# Substitutions in a minibinder against a LAGLIDADG endonuclease

The target was a LAGLIDADG endonuclease from Bacillaceae, possibly a single domain of it.

Target sequence: MITIERVSKVLNHFNIAFTENAVIGLLATWILEKSPRIENGYYSRNTKYGYSVNVDSLMNFLLNRGFTEKEIKEIISA

Starting binder sequence: MSKEAIEFYEKLEKILIERGEEEDIPILRKFANTPAGQRFYNFVRAAREGGEYPPSSAKLFYEIDNNDDYKKAFDIIIDILLDQ

Backbone model:
């Protein structure tokens, strides 16, 4: 899994999306797949635990946009 | 606002009624009746139908980040969509 904050930074690097709300929008529309709730994840109501992002879905999203696995892994791991 | 966008927001209102969350409806309607409301529907349609993130979405999310009323509406909508 990977946090929404971290995903926003990855997508910013690739000039795709620039805010956490954009990442949340991608989750809500199923372009990115959510992971089980984690501490400091996204939540809509008063809970400590919220959604995070399935890292494989992020990889697939970036691969489908024409980036290489090598590029993506370097940025996700940085 | 397109007929499809109107139907989208009407379905969200029905869900709010079913949840007993009618106090959120005016916030949702205010957003829906702006150009941002149409852009948000267009984003949802593009994503769900084509797996696309259109470049125009940057303006939408900038507006959401910089307008408290839009942020409130976005949170209402996202809470519903993530539960589905």
């Amino acid at each position: 899994m990977i946090t929404i904050e971290r995903v926003s930074k990855v997508l910013n690097h690739f000039n795709i999306a620039f805010t956490e709300n954009a990442v949340i929008g991608l989750l809500a529309t199923w372009i990115l797949e959510k992971s089980p709730r984690i501490e400091n994840g996204y939540y809509s109501r008063n809970t400590k635990y919220g959604y995070s992002v399935n890292v494989d879905s992020l990889m697939n999203f970036l691969l489908n946009r024409g980036f290489t696995e090598k590029e993506i892994k370097e940025i996700i791991s940085a | 606002m397109s007929k499809e966008a109107i139907e989208f927001y009407e379905k969200l209102e029905k869900i709010l009624i079913e949840r007993g969350e009618e106090e959120d409806i005016p916030i949702l309607r205010k957003f829906a009746n702006t150009p941002a409301g149409q852009r948000f529907y267009n984003f949802v349609r593009a994503a769900r139908e084509g797996g696309e993130y259109p470049p125009s979405s940057a303006k939408l999310f900038y507006e959401i980040d910089n307008n408290d009323d839009y942020k409130k509406a976005f949170d209402i909508i996202i809470d519903i969509l993530l539960d589905q």

All structures and binding outcomes below were computed, and none was measured.

## 1. Binder positions 45, 50, 74 and 78

The first variant had valine in place of Arg45, tyrosine in place of Gly50, histidine in place of Phe74 and valine in place of Ile78. The first two had no lasting target contact. In helix 5, Phe74 lay against target Asn21 and Ile24, and Ile78 against target Ile24 and Tyr42.

With these in place, the target was predicted to be engaged about as well as by the starting design, which remained the working design. His74 left target Ile24 but hydrogen-bonded to the Asn21 backbone, while Val78 met target Ile24 and Ala28. Gains and losses may have balanced.

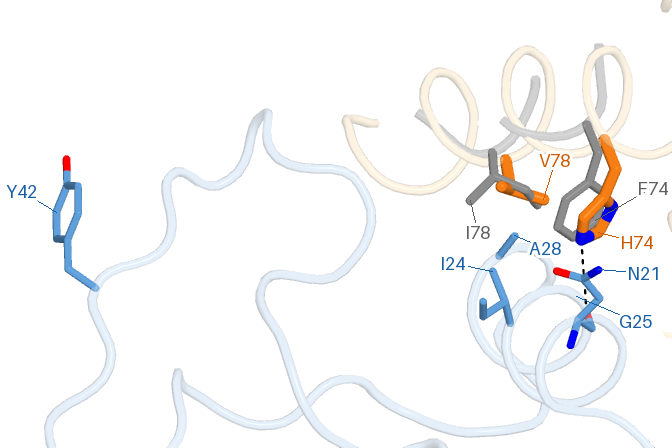
Valine in place of Ile78 and histidine in place of Phe74, with old side chains gray, new ones orange, and target residues, including Asn21, Ile24 and Ala28, blue. Each close-up shows one of several predicted models, with close polar atoms joined by dashes; the text counts only contacts that most of the models share.

## 2. Binder positions 78 and 84

Aspartate went in place of Ile78, and asparagine in place of the terminal Gln84, which only grazed target Trp30.

The pair appeared to impair predicted binding and was dropped. No reliable complex emerged. A charge beside target Ile24 would probably be costly to bury, though this substitution was not tested alone.

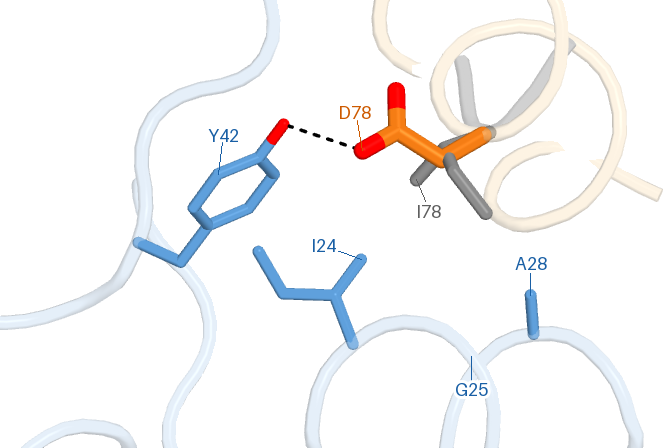
Aspartate in place of Ile78, with target Ile24, Ala28 and Tyr42.

## 3. Binder positions 51, 79, 81 and 82

This variant had alanine in place of Gly51, leucine in place of Asp79, methionine in place of Leu81 and phenylalanine in place of Leu82. Gly51 brushed target Ile31, Asp79 hydrogen-bonded to target Ser44, and Leu81 rested on target Ala28. Leu82 lay among target Leu27, Ala28, Tyr42 and Tyr51, its backbone hydrogen-bonded to target Lys34.

Benchmarked against the working design, the variant ranked lower for predicted binding and was set aside. Its placement was uncertain; a lost hydrogen bond or crowding around helix 5 could have contributed.

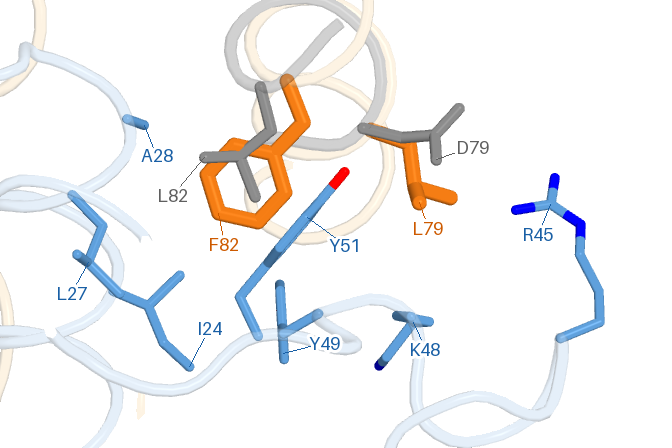
Phenylalanine in place of Leu82 and leucine in place of Asp79, with target residues including Leu27, Ala28 and Tyr51.

## 4. Binder position 24

Tyrosine went in place of Asp24, which formed a salt bridge from helix 2 to target Arg45.

The target was predicted to be engaged about as well as before, and the working design stood. Tyr24 only skimmed target Arg45, and binder Arg19 came near that like charge. The salt bridge evidently added little, perhaps because water competes for such pairs.

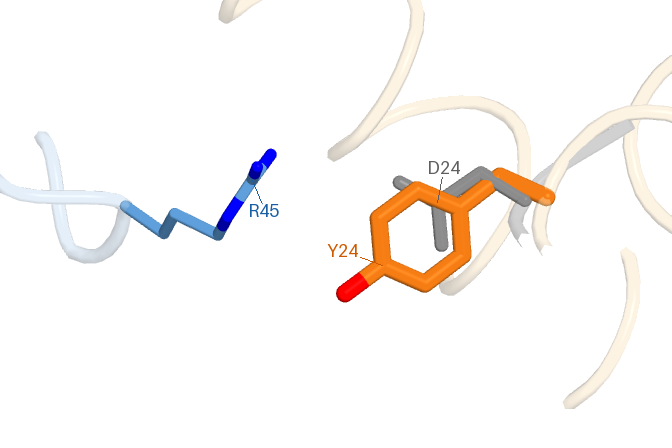
Tyrosine in place of Asp24, with target Arg45.

## 5. Binder positions 47, 61, 74 and 81

The substitutions were phenylalanine in place of Ala47, histidine in place of Phe61, leucine in place of Phe74 and proline in place of Leu81. Ala47 touched target Thr29 and Ile31, while binder Phe61, in helix 4, covered target Asn21, Ala22 and Gly25.

The set appeared to impair predicted binding severely and was discarded. No dependable arrangement was found. Bulk at 47, altered rings at 61 and 74, and a helix-disrupting proline were all plausible causes.

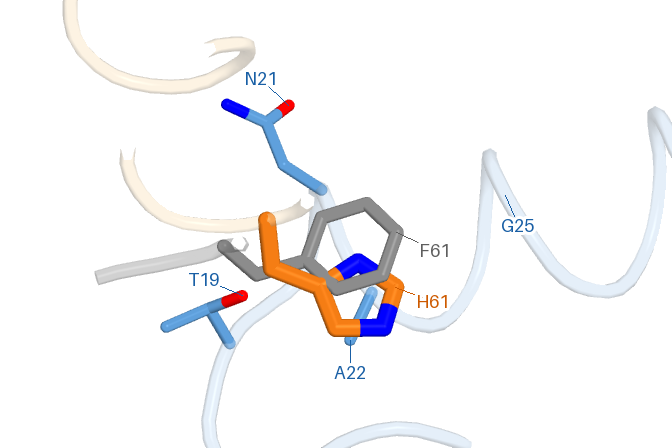
Histidine in place of binder Phe61, with target Thr19, Asn21, Ala22 and Gly25.

## 6. Binder positions 71, 74, 82 and 84

Alanine went in place of Lys71, which lightly touched target Asn21, along with leucine in place of Phe74 and phenylalanine in place of both Leu82 and Gln84.

Against the working design, this variant ranked far lower for predicted binding and was not kept. The model could not place it reliably. Leu74 and Phe82 had each appeared in an earlier weaker variant, which cast suspicion on both without isolating either.

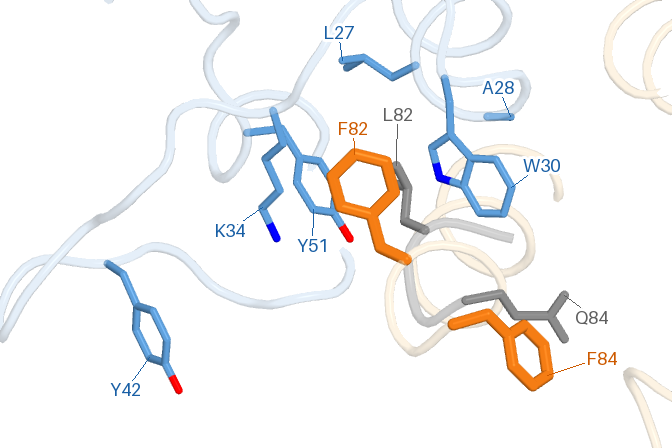
Phenylalanine in place of Leu82 and Gln84, with target residues including Leu27, Trp30 and Tyr51.

## 7. Binder position 74

The sole substitution was arginine in place of Phe74, the ring against target Asn21 and Ile24.

With arginine there, the target was predicted to be engaged far worse, and phenylalanine stayed. No convincing complex formed. Since histidine had been tolerated alongside other changes, the site probably suited a flat, largely neutral ring better than a long, charged chain.

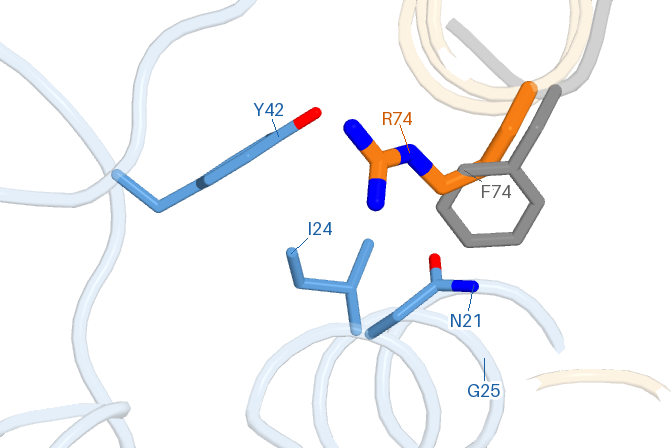
Arginine in place of Phe74, with target Asn21, Ile24, Gly25 and Tyr42.

## 8. Binder positions 47, 48, 79 and 83

This variant had valine in place of Ala47, phenylalanine in place of Arg48, leucine in place of Asp79 and tyrosine in place of Asp83. Ala47 sat against target Thr29 and Ile31, and Arg48 skirted target Ala28, Thr29 and Trp30. Asp79 bonded to target Ser44, while Asp83 had no stable partner.

Together they appeared to weaken predicted binding greatly and were dropped. The binder's position was unresolved. Crowding at 47 or the exchange of charged residues for hydrophobic ones may have been responsible.

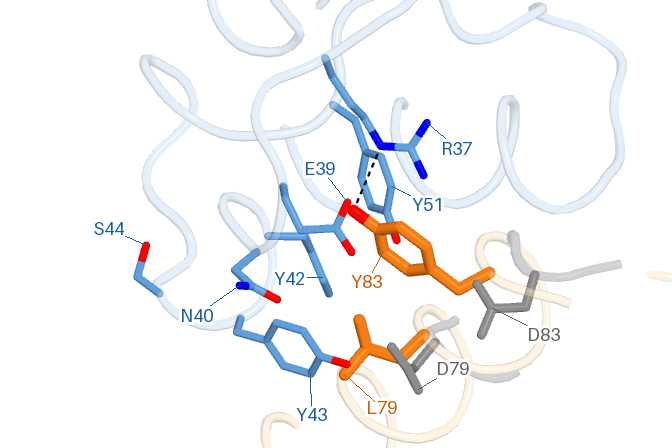
Leucine in place of Asp79 and tyrosine in place of Asp83, with target residues including Tyr42, Ser44 and Tyr51.

## 9. Binder positions 53 and 79

Lysine went in place of Tyr53, a loop residue lying on target Ile16, Ala17, Ala22 and Leu26, and glutamine in place of Asp79.

The variant ranked below the working design for predicted binding and was set aside. It had no trustworthy placement. Lysine would likely cover that nonpolar patch poorly, although Gln79 could also have mattered.

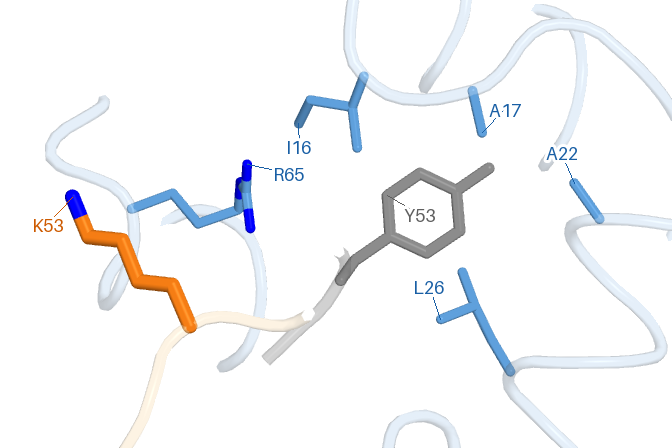
Lysine in place of Tyr53, laid onto the earlier design's pose, with target residues including Ile16, Ala22 and Leu26.

## 10. Binder position 82

Histidine went in place of Leu82, which contacted target Leu27, Ala28, Lys34, Tyr42 and Tyr51.

The target was predicted to be engaged about equally well, so leucine stayed. His82 kept only target Leu27 and Ala28, suggesting that the other contacts were dispensable.

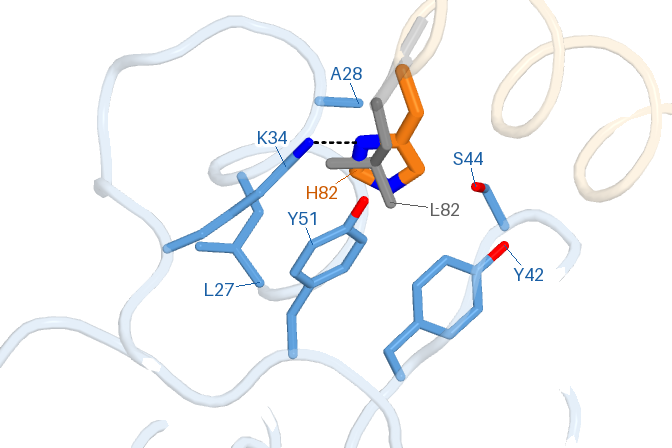
Histidine in place of Leu82, with target residues including Leu27, Ala28 and Tyr51.

## 11. Binder positions 48 and 81

Tyrosine went in place of Arg48, at the fringe of target Ala28 to Trp30, and aspartate in place of Leu81, which rested on target Ala28.

The pair appeared to impair predicted binding sharply and was discarded. No reliable complex was obtained. A carboxylate would be a poor partner for alanine's methyl group, but both variants with a ring at 48 had also fared badly.

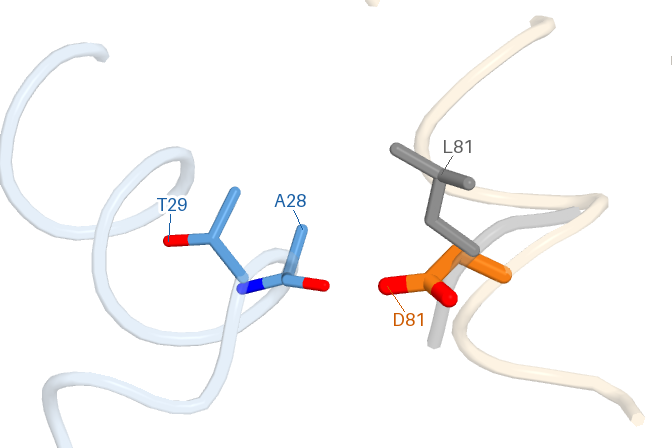
Aspartate in place of Leu81, laid onto the earlier design's pose, with target Ala28 and Thr29.

## 12. Binder positions 49 and 78

Lysine went in place of Glu49, which had no persistent target contact, and valine in place of Ile78, next to target Ile24 and Tyr42.

Benchmarked against the working design, the variant ranked higher for predicted binding and replaced it. Val78 kept both partners and added target Ala28, while binder Phe74 reached target Gly25. The shorter side chain may have let helix 5 sit closer. However, Val78 had brought no net gain in variant 1, and Lys49, though still out of contact, could have helped through charge.

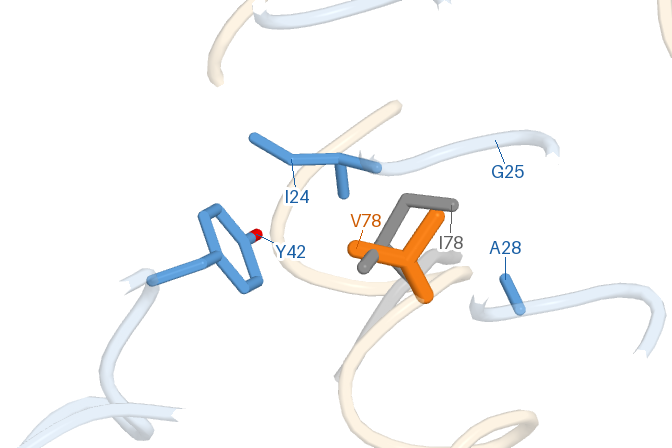
Valine in place of Ile78, with target Ile24, Gly25, Ala28 and Tyr42.

## 13. Binder positions 11, 52, 54 and 68

This variant had arginine in place of Lys11, asparagine in place of Glu52, serine in place of Pro54 and glutamate in place of Asp68. Only Glu52 reached the target, grazing Ile31.

With these in place, the target was predicted to be engaged worse, and none was kept. Asn52 brushed target Arg65 instead, and the others stayed clear. The contacts explained little, though losing proline may have loosened the loop carrying binder Tyr53.

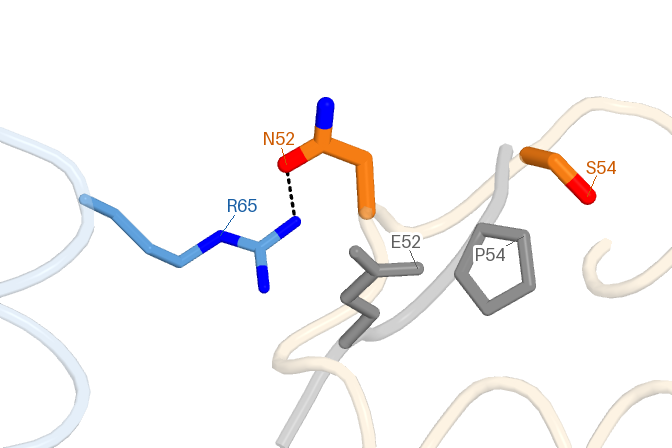
Asparagine in place of Glu52 and serine in place of Pro54, with target Arg65 and the old binder laid onto the new pose.

## 14. Binder positions 36, 62, 68 and 72

Isoleucine went in place of both Ala36 and Tyr62, glutamate in place of Asp68 and alanine in place of Lys72. None of the old residues held a steady target contact.

The set appeared to improve predicted binding and entered the working design. Ile62 just reached target Thr19, and binder Ala58 met target Phe18. Meanwhile binder Phe43 left target Leu26, and binder Ile64 and Lys71 left target Asn21. These shifts did not clearly explain the gain.

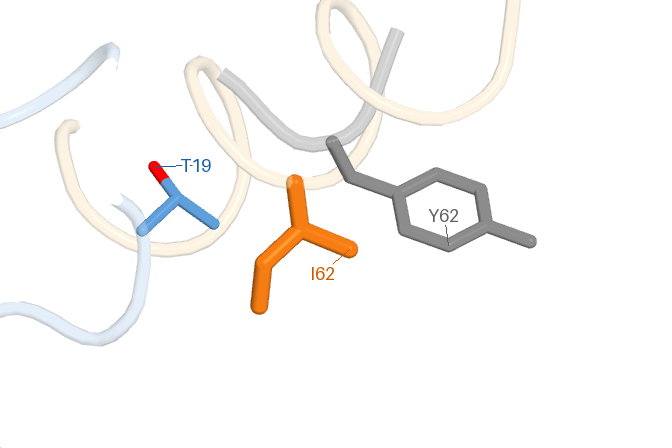
Isoleucine in place of Tyr62, with target Thr19.

## 15. Binder position 53

Phenylalanine went in place of Tyr53, which now lay against target Ile16 and Leu26 and hydrogen-bonded to the Ile16 backbone.

This variant ranked higher for predicted binding and became the working design. Phe53 lost that bond but kept both nonpolar contacts, added target Ala17, and hydrogen-bonded through its own backbone to target Arg65. Without a hydroxyl to accommodate, the ring probably suited the hydrophobic patch better.

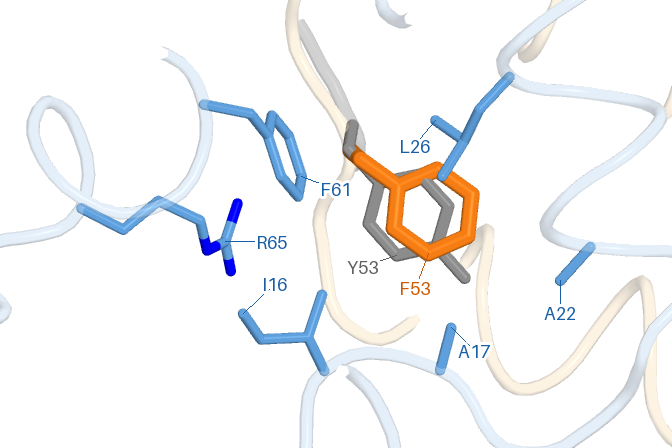
Phenylalanine in place of Tyr53, with target residues including Ile16, Ala17, Leu26 and Arg65.

## 16. Binder positions 53 and 69

Tyrosine went in place of Phe53, on target Ile16, Ala17 and Leu26, and glutamate in place of Asp69, which had no lasting target contact.

The target was predicted to be engaged worse than by the working design, so both were dropped. Tyr53 kept phenylalanine's contacts, including the bond to target Arg65, and added target Phe61. This hinted that the hydroxyl itself was the cost, although Glu69, still out of contact, could not be excluded.

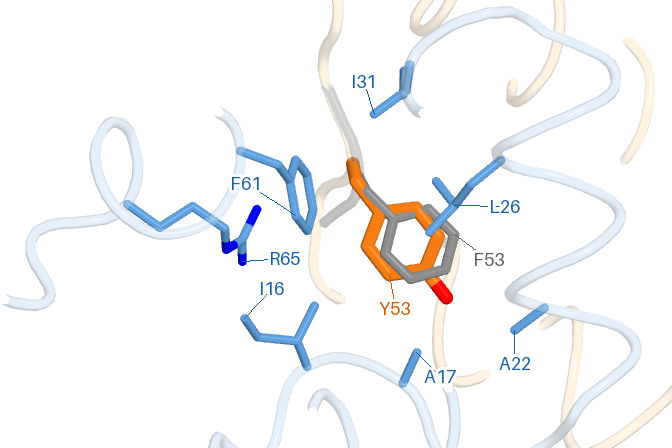
Tyrosine in place of Phe53, with target residues including Ile16, Leu26, Phe61 and Arg65.

## The final design

Variant 15 was the best overall, with a confidently modelled interface and far better predicted binding than the start. Its new residues were Ile36, Lys49, Phe53, Ile62, Glu68, Ala72 and Val78.

Final binder sequence: MSKEAIEFYEKLEKILIERGEEEDIPILRKFANTPIGQRFYNFVRAARKGGEFPPSSAKLFIEIDNNEDYKAAFDIIVDILLDQ

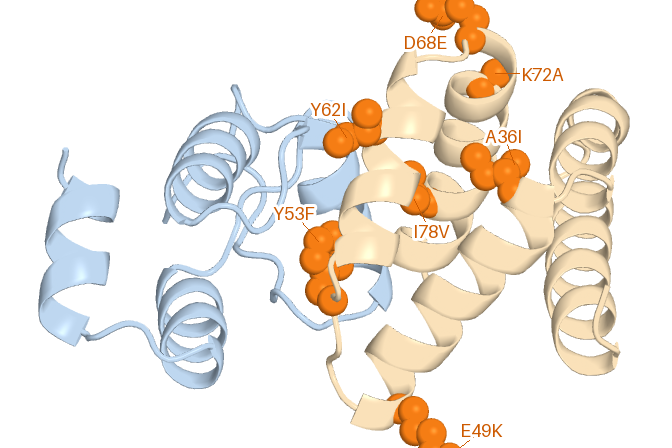
The final complex, with the target pale blue, the binder pale orange and side chains that differ from the start as orange spheres.

## What the predictions favored

The predictions favored nonpolar cover for the target helix from Asn21 to Thr29 and the neighboring patch around Ile16. The clearest preferences were binder Phe53 over tyrosine on target Ile16, Ala17 and Leu26, and binder Phe74 over arginine on target Asn21, Ile24 and Gly25.

Evidence from combined substitutions was weaker. It supported a ring like binder Phe61 over target Ala22 and Gly25, a small Ala47 beside target Thr29 and Ile31, and aliphatic Val78 and Leu81 against target Ala28. Binder Phe43 and Val44 on target Thr29, and Asp65 hydrogen-bonded to target Asn21, persisted but were never varied. Binder positions 24 and 82 tolerated tyrosine and histidine, respectively.

The predictions argued against arginine at binder position 74. Less certainly, they disfavored charges at 53, 78 and 81, proline at 81, added bulk at 47, rings at 48 and replacing Asp79.